The target is a cupin type-2 domain-containing protein from Chloroflexota, and the sequence used here may be just one domain of it. The binding site spans strands carrying leucine, tryptophan and glutamine side chains, along with the polar loops beside them.

Target sequence: MPFCNIKSRPELEVAPNAMTKTFWGENMLLSLIKLQPHTEVPTHRHTHEQVGIVLEGEVLLWIGNEQCLLKSGDCFIVPSNVDHGACTEASHSLIADIFSPIREEFIY

The binder is an antibody Fv with heavy (VH) and light (VL) domains.

Starting design: VH: EVQLVESGGGLVQPGGSLRLSCAASGFTISDYIMHWVRQAPGKGLEWVAAISLYQGETYYADSVKGRFTISADTSKNTAYLQMNSLRAEDTAVYYCSRAYGLYYLKVWGQGTLVTVSS VL: DIQMTQSPSSLSASVGDRVTITCRASQDIKDNLAWYQQKPGKAPKLLIYSADVLRSGVPSRFSGSRSGTDFTLTISSLQPEDFATYYCQQAYEFPLTFGQGTKVEIK

The predicted pose of the binder on its target:
Amino acid sequence: MPFCNIKSRPELEVAPNAMTKTFWGENMLLSLIKLQPHTEVPTHRHTHEQVGIVLEGEVLLWIGNEQCLLKSGDCFIVPSNVDHGACTEASHSLIADIFSPIREEFIY
Amino acid sequence: EVQLVESGGGLVQPGGSLRLSCAASGFTISDYIMHWVRQAPGKGLEWVAAISLYQGETYYADSVKGRFTISADTSKNTAYLQMNSLRAEDTAVYYCSRAYGLYYLKVWGQGTLVTVSS
Amino acid sequence: DIQMTQSPSSLSASVGDRVTITCRASQDIKDNLAWYQQKPGKAPKLLIYSADVLRSGVPSRFSGSRSGTDFTLTISSLQPEDFATYYCQQAYEFPLTFGQGTKVEIK
Repeated sequence: MPFCNIKSRPELEVAPNAMTKTFWGENMLLSLIKLQPHTEVPTHRHTHEQVGIVLEGEVLLWIGNEQCLLKSGDCFIVPSNVDHGACTEASHSLIADIFSPIREEFIY
Repeated sequence: EVQLVESGGGLVQPGGSLRLSCAASGFTISDYIMHWVRQAPGKGLEWVAAISLYQGETYYADSVKGRFTISADTSKNTAYLQMNSLRAEDTAVYYCSRAYGLYYLKVWGQGTLVTVSS
Repeated sequence: DIQMTQSPSSLSASVGDRVTITCRASQDIKDNLAWYQQKPGKAPKLLIYSADVLRSGVPSRFSGSRSGTDFTLTISSLQPEDFATYYCQQAYEFPLTFGQGTKVEIK
């Protein structure tokens, strides 16, 4: 079925206090990641191109050597194999990410 | 809770060497960028060096490049600053700091004093 | 390298006064600006990041603002515990650079 049930989807831990729910087709994976306040998603890289949008709250995101505090409605692009990470302070953050190709560690 | 403790400061002659340690507790240093910032007596803050442990990338202020080396031992959860060819102008309190993001210095240690004098 | 020009170098004010400290970046840094407070013999404390966002636990009398490359730290009603030196820092690129500092003295 092409319609996804978010409520029933089990969470997958990305990092301490960073939980995601993922859905995928043939070539793309959608990740709805929630970061609690005071959470670090450490610097990492992957071959998958990533685009995203902040749905709720705030997040400090770095991509390569550039960083930006993103708020609801702000969008970003992580090119393939570019170092990036994210962190929160007093506010939580809900972020929608799309990866292409499918990110294998996020399949469950 | 999250804490940084610097050690290894002291009196050293010009041209000498000293290694500073920054012991971290309450978090894993490999997840963060660690910085060294110094402050000469009665003066302002000067950024010295940073290390990103994900790829081992290091960055240095021009004033210390070629003389200082930042490193870390993840098994000891400790960052280091190796200071060689010390000069009188390197006299300062040296702070280590854990970043929030890349460039915001959120967590600080108490500092350790390095005095370079004959 | 990005130069940060901070003013004034010192000021004296009474409890309850409104205090402003300014900082100018030598190039566009967007909102990538931090403010620190340092009391004698202590490490600096991050007060504000991203130009205008207060760190958790910082009193609301502190605020930050940006106009182009000009940044302002404001203390709306100075308290005795606000006696300190304040630094701006560009958080845009390596090498990190600080303003010269502003010493705030309470009359």

All structures and binding effects described here are predicted by computation rather than measured in a laboratory. Residues are numbered sequentially along each chain, not by an antibody convention. Binder residues are marked VH or VL, and unmarked ones belong to the target. Each step is compared with the parent, the best design up to that point.

## Step 1: VL 50

What does valine in place of VL Ser50, in CDR-L2, do?

Prediction: The modelled interface deteriorates sharply, and the parent stays. Valine rests against the target's Leu69, as serine does, but the neighbouring framework residue VL Tyr49 loses its contact with that leucine. A hydrophobic partner seems natural for leucine, yet the branched side chain may crowd this spot.

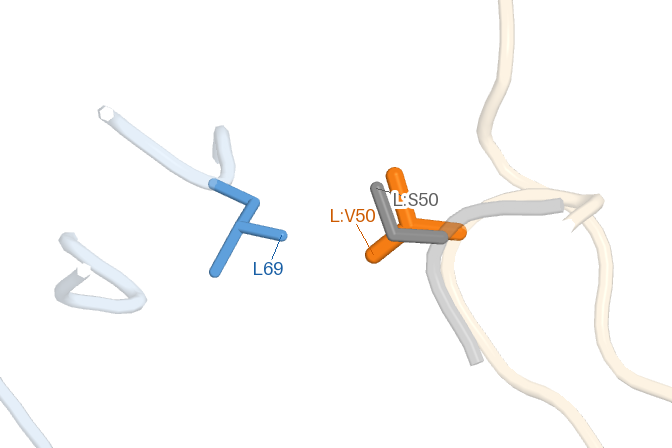
Valine in place of VL Ser50 beside target Leu69, with the old side chain gray, the new one orange and the target's residues blue. In every panel, a dashed line is a polar contact in that particular model; only those that persist from model to model count as bonds in the text.

## Step 2: VH 101

How does CDR-H3 respond to aspartate in place of VH Gly101?

Prediction: The modelled interface deteriorates, so glycine is kept. Glycine only grazes Leu60, Trp62, Gln67 and Cys87. Aspartate presses against Leu60, Trp62 and Gln67 and hydrogen-bonds to the glutamine, while VH Tyr100 trades Leu60 and Thr88 for Glu40 and Val41. Placing a charge against hydrophobic side chains probably costs more than the new bond returns.

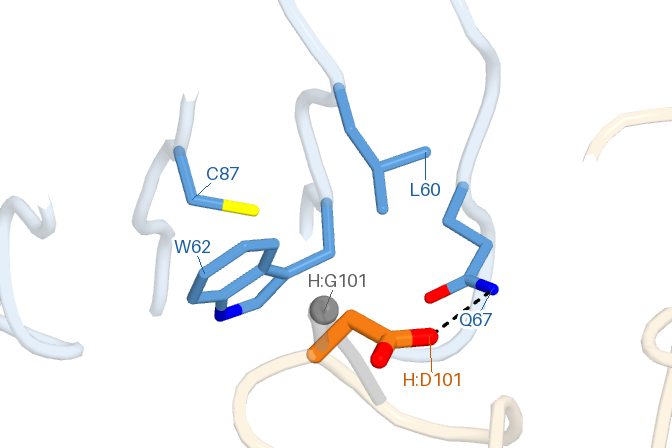
Aspartate in place of VH Gly101, with target Leu60, Trp62, Gln67 and Cys87.

## Step 3: VH 31 and VL 50

What follows from lysine in place of VH Asp31, in CDR-H1, together with leucine in place of VL Ser50?

Prediction: The modelled interface deteriorates severely, and neither substitution is kept. In the parent, these positions touch Pro42 and Leu69 respectively, but the variant cannot be placed reliably on the target. Step 1 casts suspicion on the leucine, though the charge reversal may contribute.

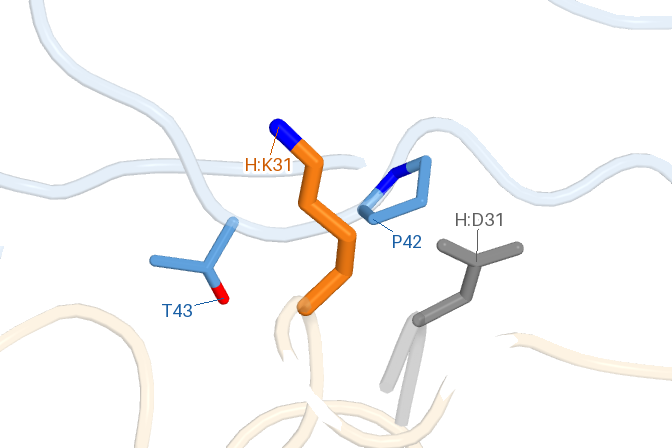
Lysine in place of VH Asp31, with target Pro42 and Thr43.

## Step 4: VH 33 and VL 94

What comes of valine in place of VH Ile33, in CDR-H1, and tyrosine in place of VL Phe94, in CDR-L3?

Prediction: The modelled interface improves, and this variant becomes the parent. Neither original residue touches the target consistently, nor does the valine. The tyrosine brushes Asn65, and VH Tyr59 in CDR-H2 gains a hydrogen bond to that same asparagine. A more polar setting may suit this target loop, but the credit cannot be divided between the substitutions.

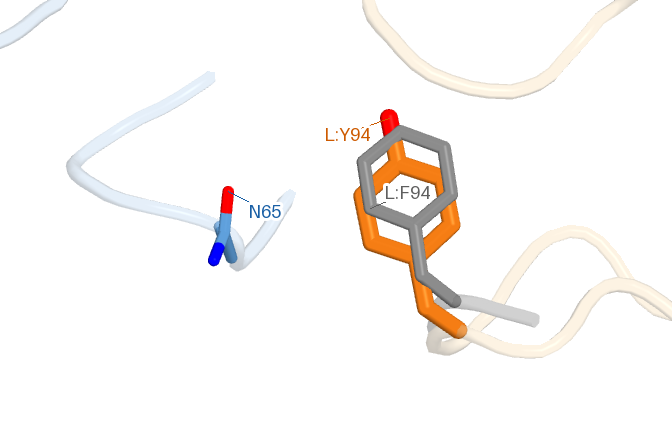
Tyrosine in place of VL Phe94, with target Asn65.

## Step 5: VH 31 and VH 103

How does the design fare with glycine in place of VH Asp31 and serine in place of VH Tyr103, in CDR-H3?

Prediction: There is a large deterioration in the modelled interface, and the parent stands. Glycine gives up the Pro42 contact and merely skims Glu40 and Thr43. The tyrosine lies against Gln67 and hydrogen-bonds to the backbone of Asn65, whereas serine offers only a hydrogen bond to Gln67. Lost packing at either position could be responsible.

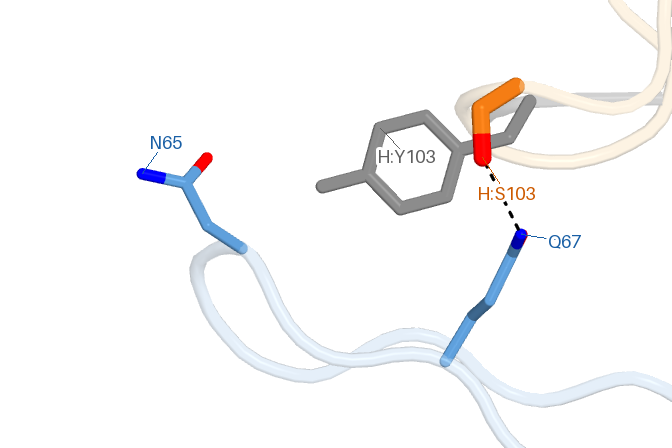
Serine in place of VH Tyr103, with target Asn65 and Gln67.

## Step 6: VL 32 and VL 91

What happens with leucine in place of VL Asn32, in CDR-L1, and histidine in place of VL Ala91, in CDR-L3?

Prediction: The modelled interface deteriorates greatly, so both substitutions are dropped. The original residues each touch Gln67 lightly, and the variant has no dependable binding arrangement. Histidine may overfill the space beside the glutamine, or leucine may remove useful polarity.

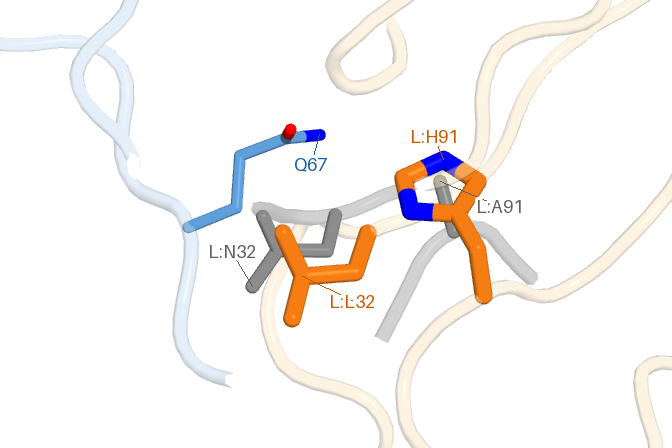
Leucine in place of VL Asn32 and histidine in place of VL Ala91, with target Gln67.

## Step 7: VH 100 and VH 102

What is the effect of arginine in place of VH Tyr100 and threonine in place of VH Leu102, both in CDR-H3?

Prediction: The parent remains, as the modelled interface deteriorates steeply and the binder's position becomes uncertain. The tyrosine contacts Leu60, Cys87, Thr88 and Glu89. The leucine nestles against Trp62, Asn65 and Gln67, with a hydrogen bond from its backbone to Gln67. A charged residue and a short polar one may be poor cover for this partly hydrophobic surface.

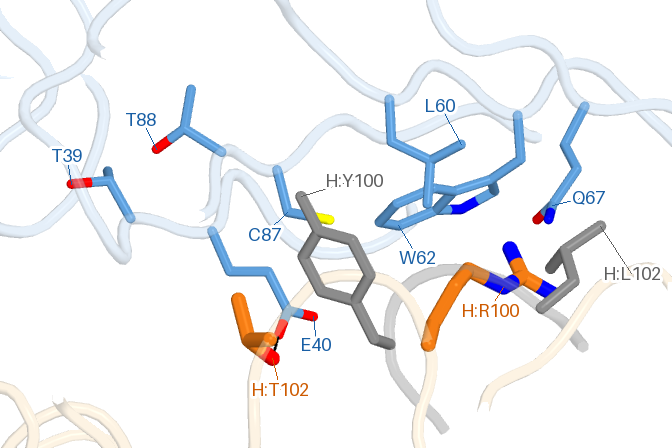
Arginine in place of VH Tyr100 and threonine in place of VH Leu102, with target residues including Leu60, Trp62, Gln67 and Cys87.

## Step 8: VH 103 and VH 104

What does CDR-H3 make of proline in place of VH Tyr103 and aspartate in place of VH Tyr104?

Prediction: The modelled interface deteriorates heavily, and the tyrosines stay. Both lie against Gln67, with VH Tyr104 also covering Leu60. No trustworthy complex emerges without them. Proline restricts the backbone and aspartate would bring charge beside a leucine, so either could disrupt the fit.

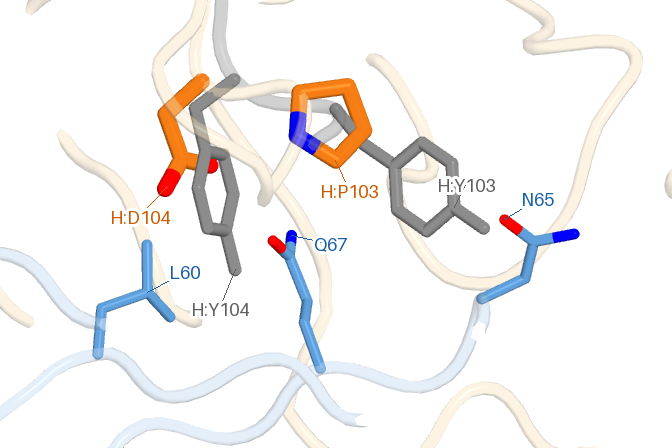
Proline in place of VH Tyr103 and aspartate in place of VH Tyr104, laid onto the parent's pose, with target Leu60, Asn65 and Gln67.

## Step 9: VH 103 and VH 104

And what of valine in place of VH Tyr103 with tryptophan in place of VH Tyr104?

Prediction: A large deterioration in the modelled interface leaves the parent unchanged, with no reliable placement for the variant. Both replacements are hydrophobic, so shape probably matters around Gln67 and Leu60. Valine lacks a flat ring, and tryptophan may be too wide.

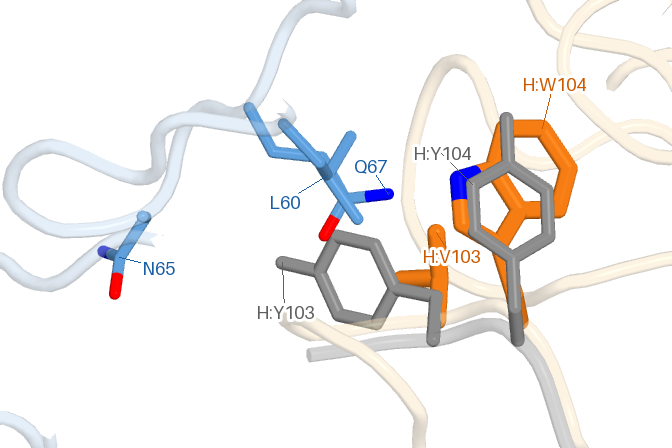
Valine in place of VH Tyr103 and tryptophan in place of VH Tyr104, with target Leu60, Asn65 and Gln67.

## Step 10: VH 103 and VL 50

What results from glutamine in place of VH Tyr103 and leucine in place of VL Ser50?

Prediction: The modelled interface deteriorates drastically, and the pair is set aside. The binder's location is too uncertain to read new contacts. Losing the ring against Gln67 and adding bulk beside Leu69 are both plausible causes.

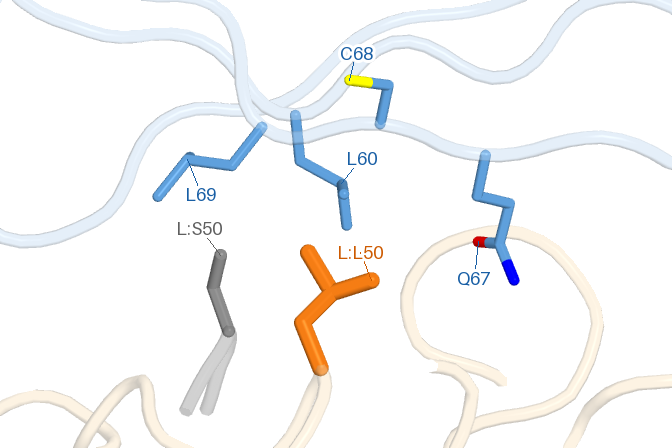
Leucine in place of VL Ser50, with target Leu60, Gln67, Cys68 and Leu69.

## Step 11: VH 106 and VL 50

Where do histidine in place of VH Lys106, in CDR-H3, and glycine in place of VL Ser50 lead?

Prediction: The modelled interface is about the same, so the parent is retained. Lysine's salt bridge to Glu89 becomes a hydrogen bond from histidine, and glycine only just reaches Leu69. Meanwhile VL Val53 settles against Leu69, VL Asp52 forms a salt bridge with Lys71, and VH Tyr54 loses its packing against Arg45. These gains and losses may cancel.

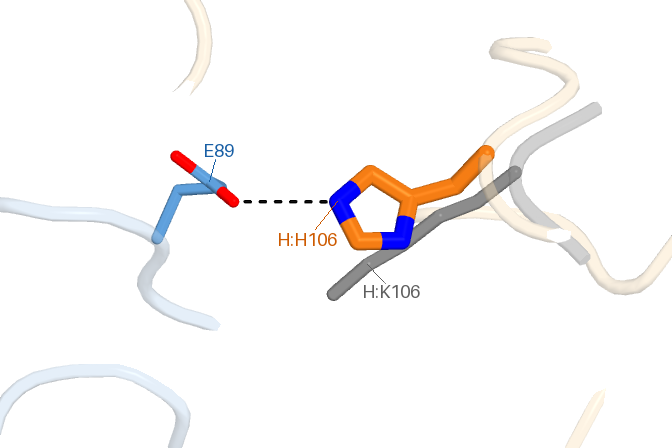
Histidine in place of VH Lys106, with target Glu89.

## Step 12: VH 101 and VL 50

What happens given proline in place of VH Gly101 and phenylalanine in place of VL Ser50?

Prediction: The modelled interface deteriorates by a wide margin, and neither is carried forward. The variant finds no convincing position on the target. Both substitutions enlarge small residues, one facing Leu60 and Trp62 and the other Leu69, at sites that steps 1 and 2 suggest are sensitive.

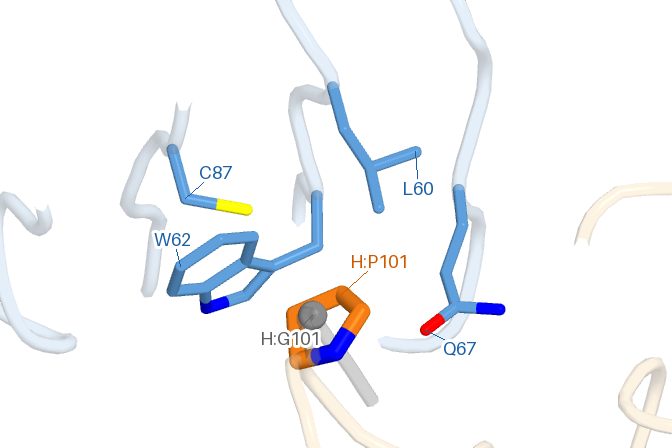
Proline in place of VH Gly101, with target Leu60, Trp62, Gln67 and Cys87.

## Step 13: VH 31 and VL 56

How does lysine in place of VH Asp31 combine with glycine in place of VL Ser56, in CDR-L2?

Prediction: The modelled interface deteriorates, and the parent holds. Lysine preserves the Pro42 contact, but glycine loses serine's hydrogen bonding to Glu89. Either substitution could account for the decline. Since the complex keeps a defined arrangement here, lysine alone probably does not explain the collapse in step 3.

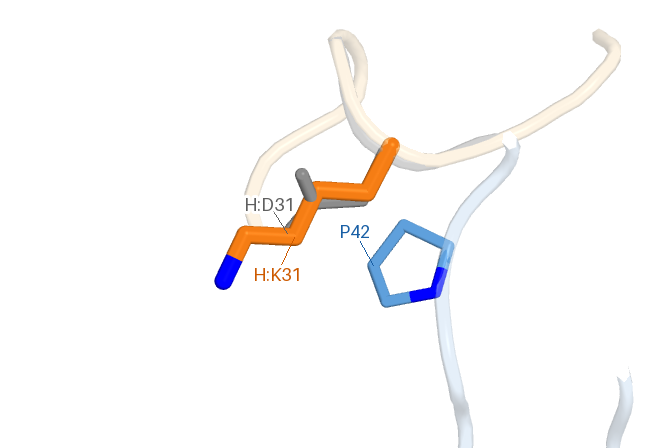
Lysine in place of VH Asp31, with target Pro42.

## Step 14: VH 100

What does methionine in place of VH Tyr100 bring?

Prediction: The modelled interface improves, making this the new parent. Methionine still lies against Glu89, but gives up the tyrosine's contacts with Leu60, Cys87 and Thr88 and its hydrogen bond to the Glu89 backbone. VL Ser56 also loses hydrogen bonding to Glu89. The contacts do not explain the gain, though a flexible, uncharged side chain may fit with less strain.

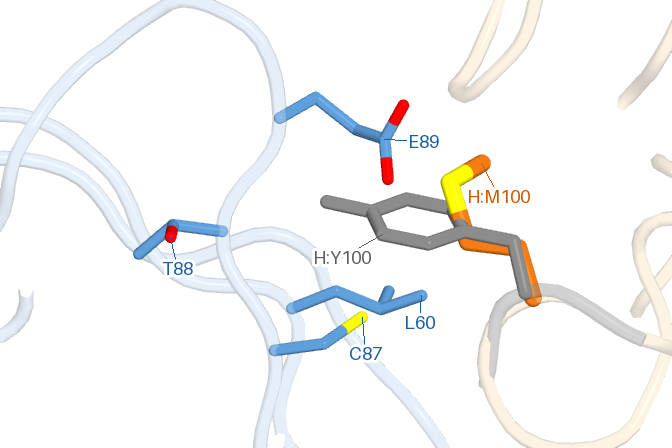
Methionine in place of VH Tyr100, with target Leu60, Cys87, Thr88 and Glu89.

## Step 15: VL 56

What is the outcome of valine in place of VL Ser56?

Prediction: The modelled interface is essentially unchanged, and serine stays. In this parent, serine only grazes His38 and Ala90, and valine grazes Ala90 alone. With the Glu89 bond already gone, there seems little to lose here.

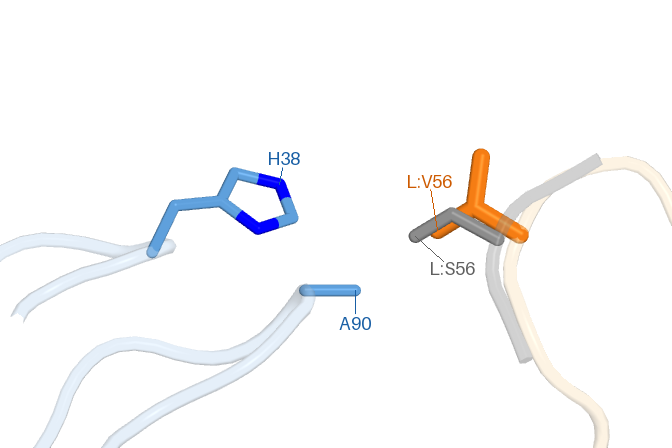
Valine in place of VL Ser56, with target His38 and Ala90.

## Step 16: VH 103

How does phenylalanine in place of VH Tyr103 compare?

Prediction: The modelled interface holds roughly level, so the tyrosine remains. Phenylalanine keeps the packing against Gln67 but loses the hydrogen bond to the Asn65 backbone, while VH Leu102 gains contact with Glu66. This suggests that the ring matters more than its hydroxyl.

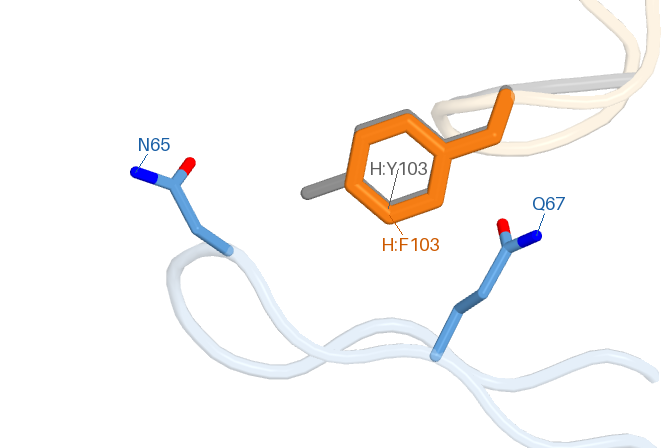
Phenylalanine in place of VH Tyr103, with target Asn65 and Gln67.

## The resulting design

The best design comes from step 14 and carries VH Val33, VL Tyr94 and VH Met100. Its modelled interface is confidently placed and greatly improved over the start.

Final design: VH: EVQLVESGGGLVQPGGSLRLSCAASGFTISDYVMHWVRQAPGKGLEWVAAISLYQGETYYADSVKGRFTISADTSKNTAYLQMNSLRAEDTAVYYCSRAMGLYYLKVWGQGTLVTVSS VL: DIQMTQSPSSLSASVGDRVTITCRASQDIKDNLAWYQQKPGKAPKLLIYSADVLRSGVPSRFSGSRSGTDFTLTISSLQPEDFATYYCQQAYEYPLTFGQGTKVEIK

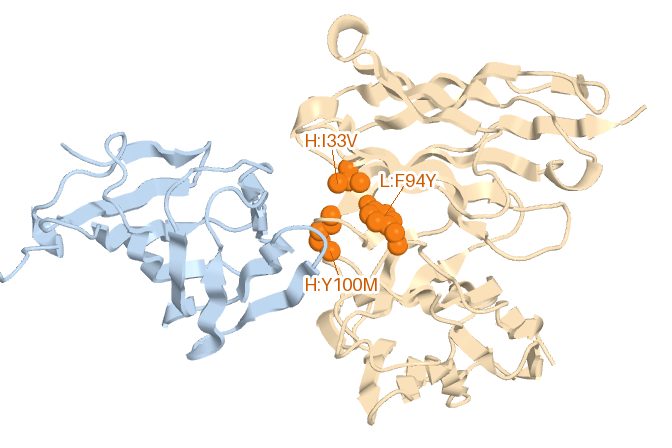
The whole final complex, with the target pale blue, the binder pale orange and the side chains that differ from the start shown as orange spheres.

## What the predictions favor

The predictions favor an interface centred on CDR-H3 and the target's Leu60, Trp62 and Gln67. VH 103 appears to need an aromatic ring, either tyrosine or phenylalanine. VH Leu102 and VH Tyr104 are worth retaining, although their replacements are tested only in pairs. At VH 100, methionine is preferred to tyrosine.

Around this centre, VH Lys106 pairs with Glu89, VH Tyr59 hydrogen-bonds to Asn65, and VL Tyr49 lies against Leu69 and Glu89. VH Asp31 and VH Tyr32 meet Pro42 and Glu40, while VH Tyr54 rests on the loop from Thr43 to Arg45. VH Val33 and VL Tyr94 are favored as a pair.

The predictions also favor glycine at VH 101 and a very small residue at VL 50. They argue against negative charge beside Leu60 and Trp62, larger hydrophobic residues at VL 50, and loss of the ring at VH 103. Combining leucine at VL 32 with histidine at VL 91, beside Gln67, is also disfavored.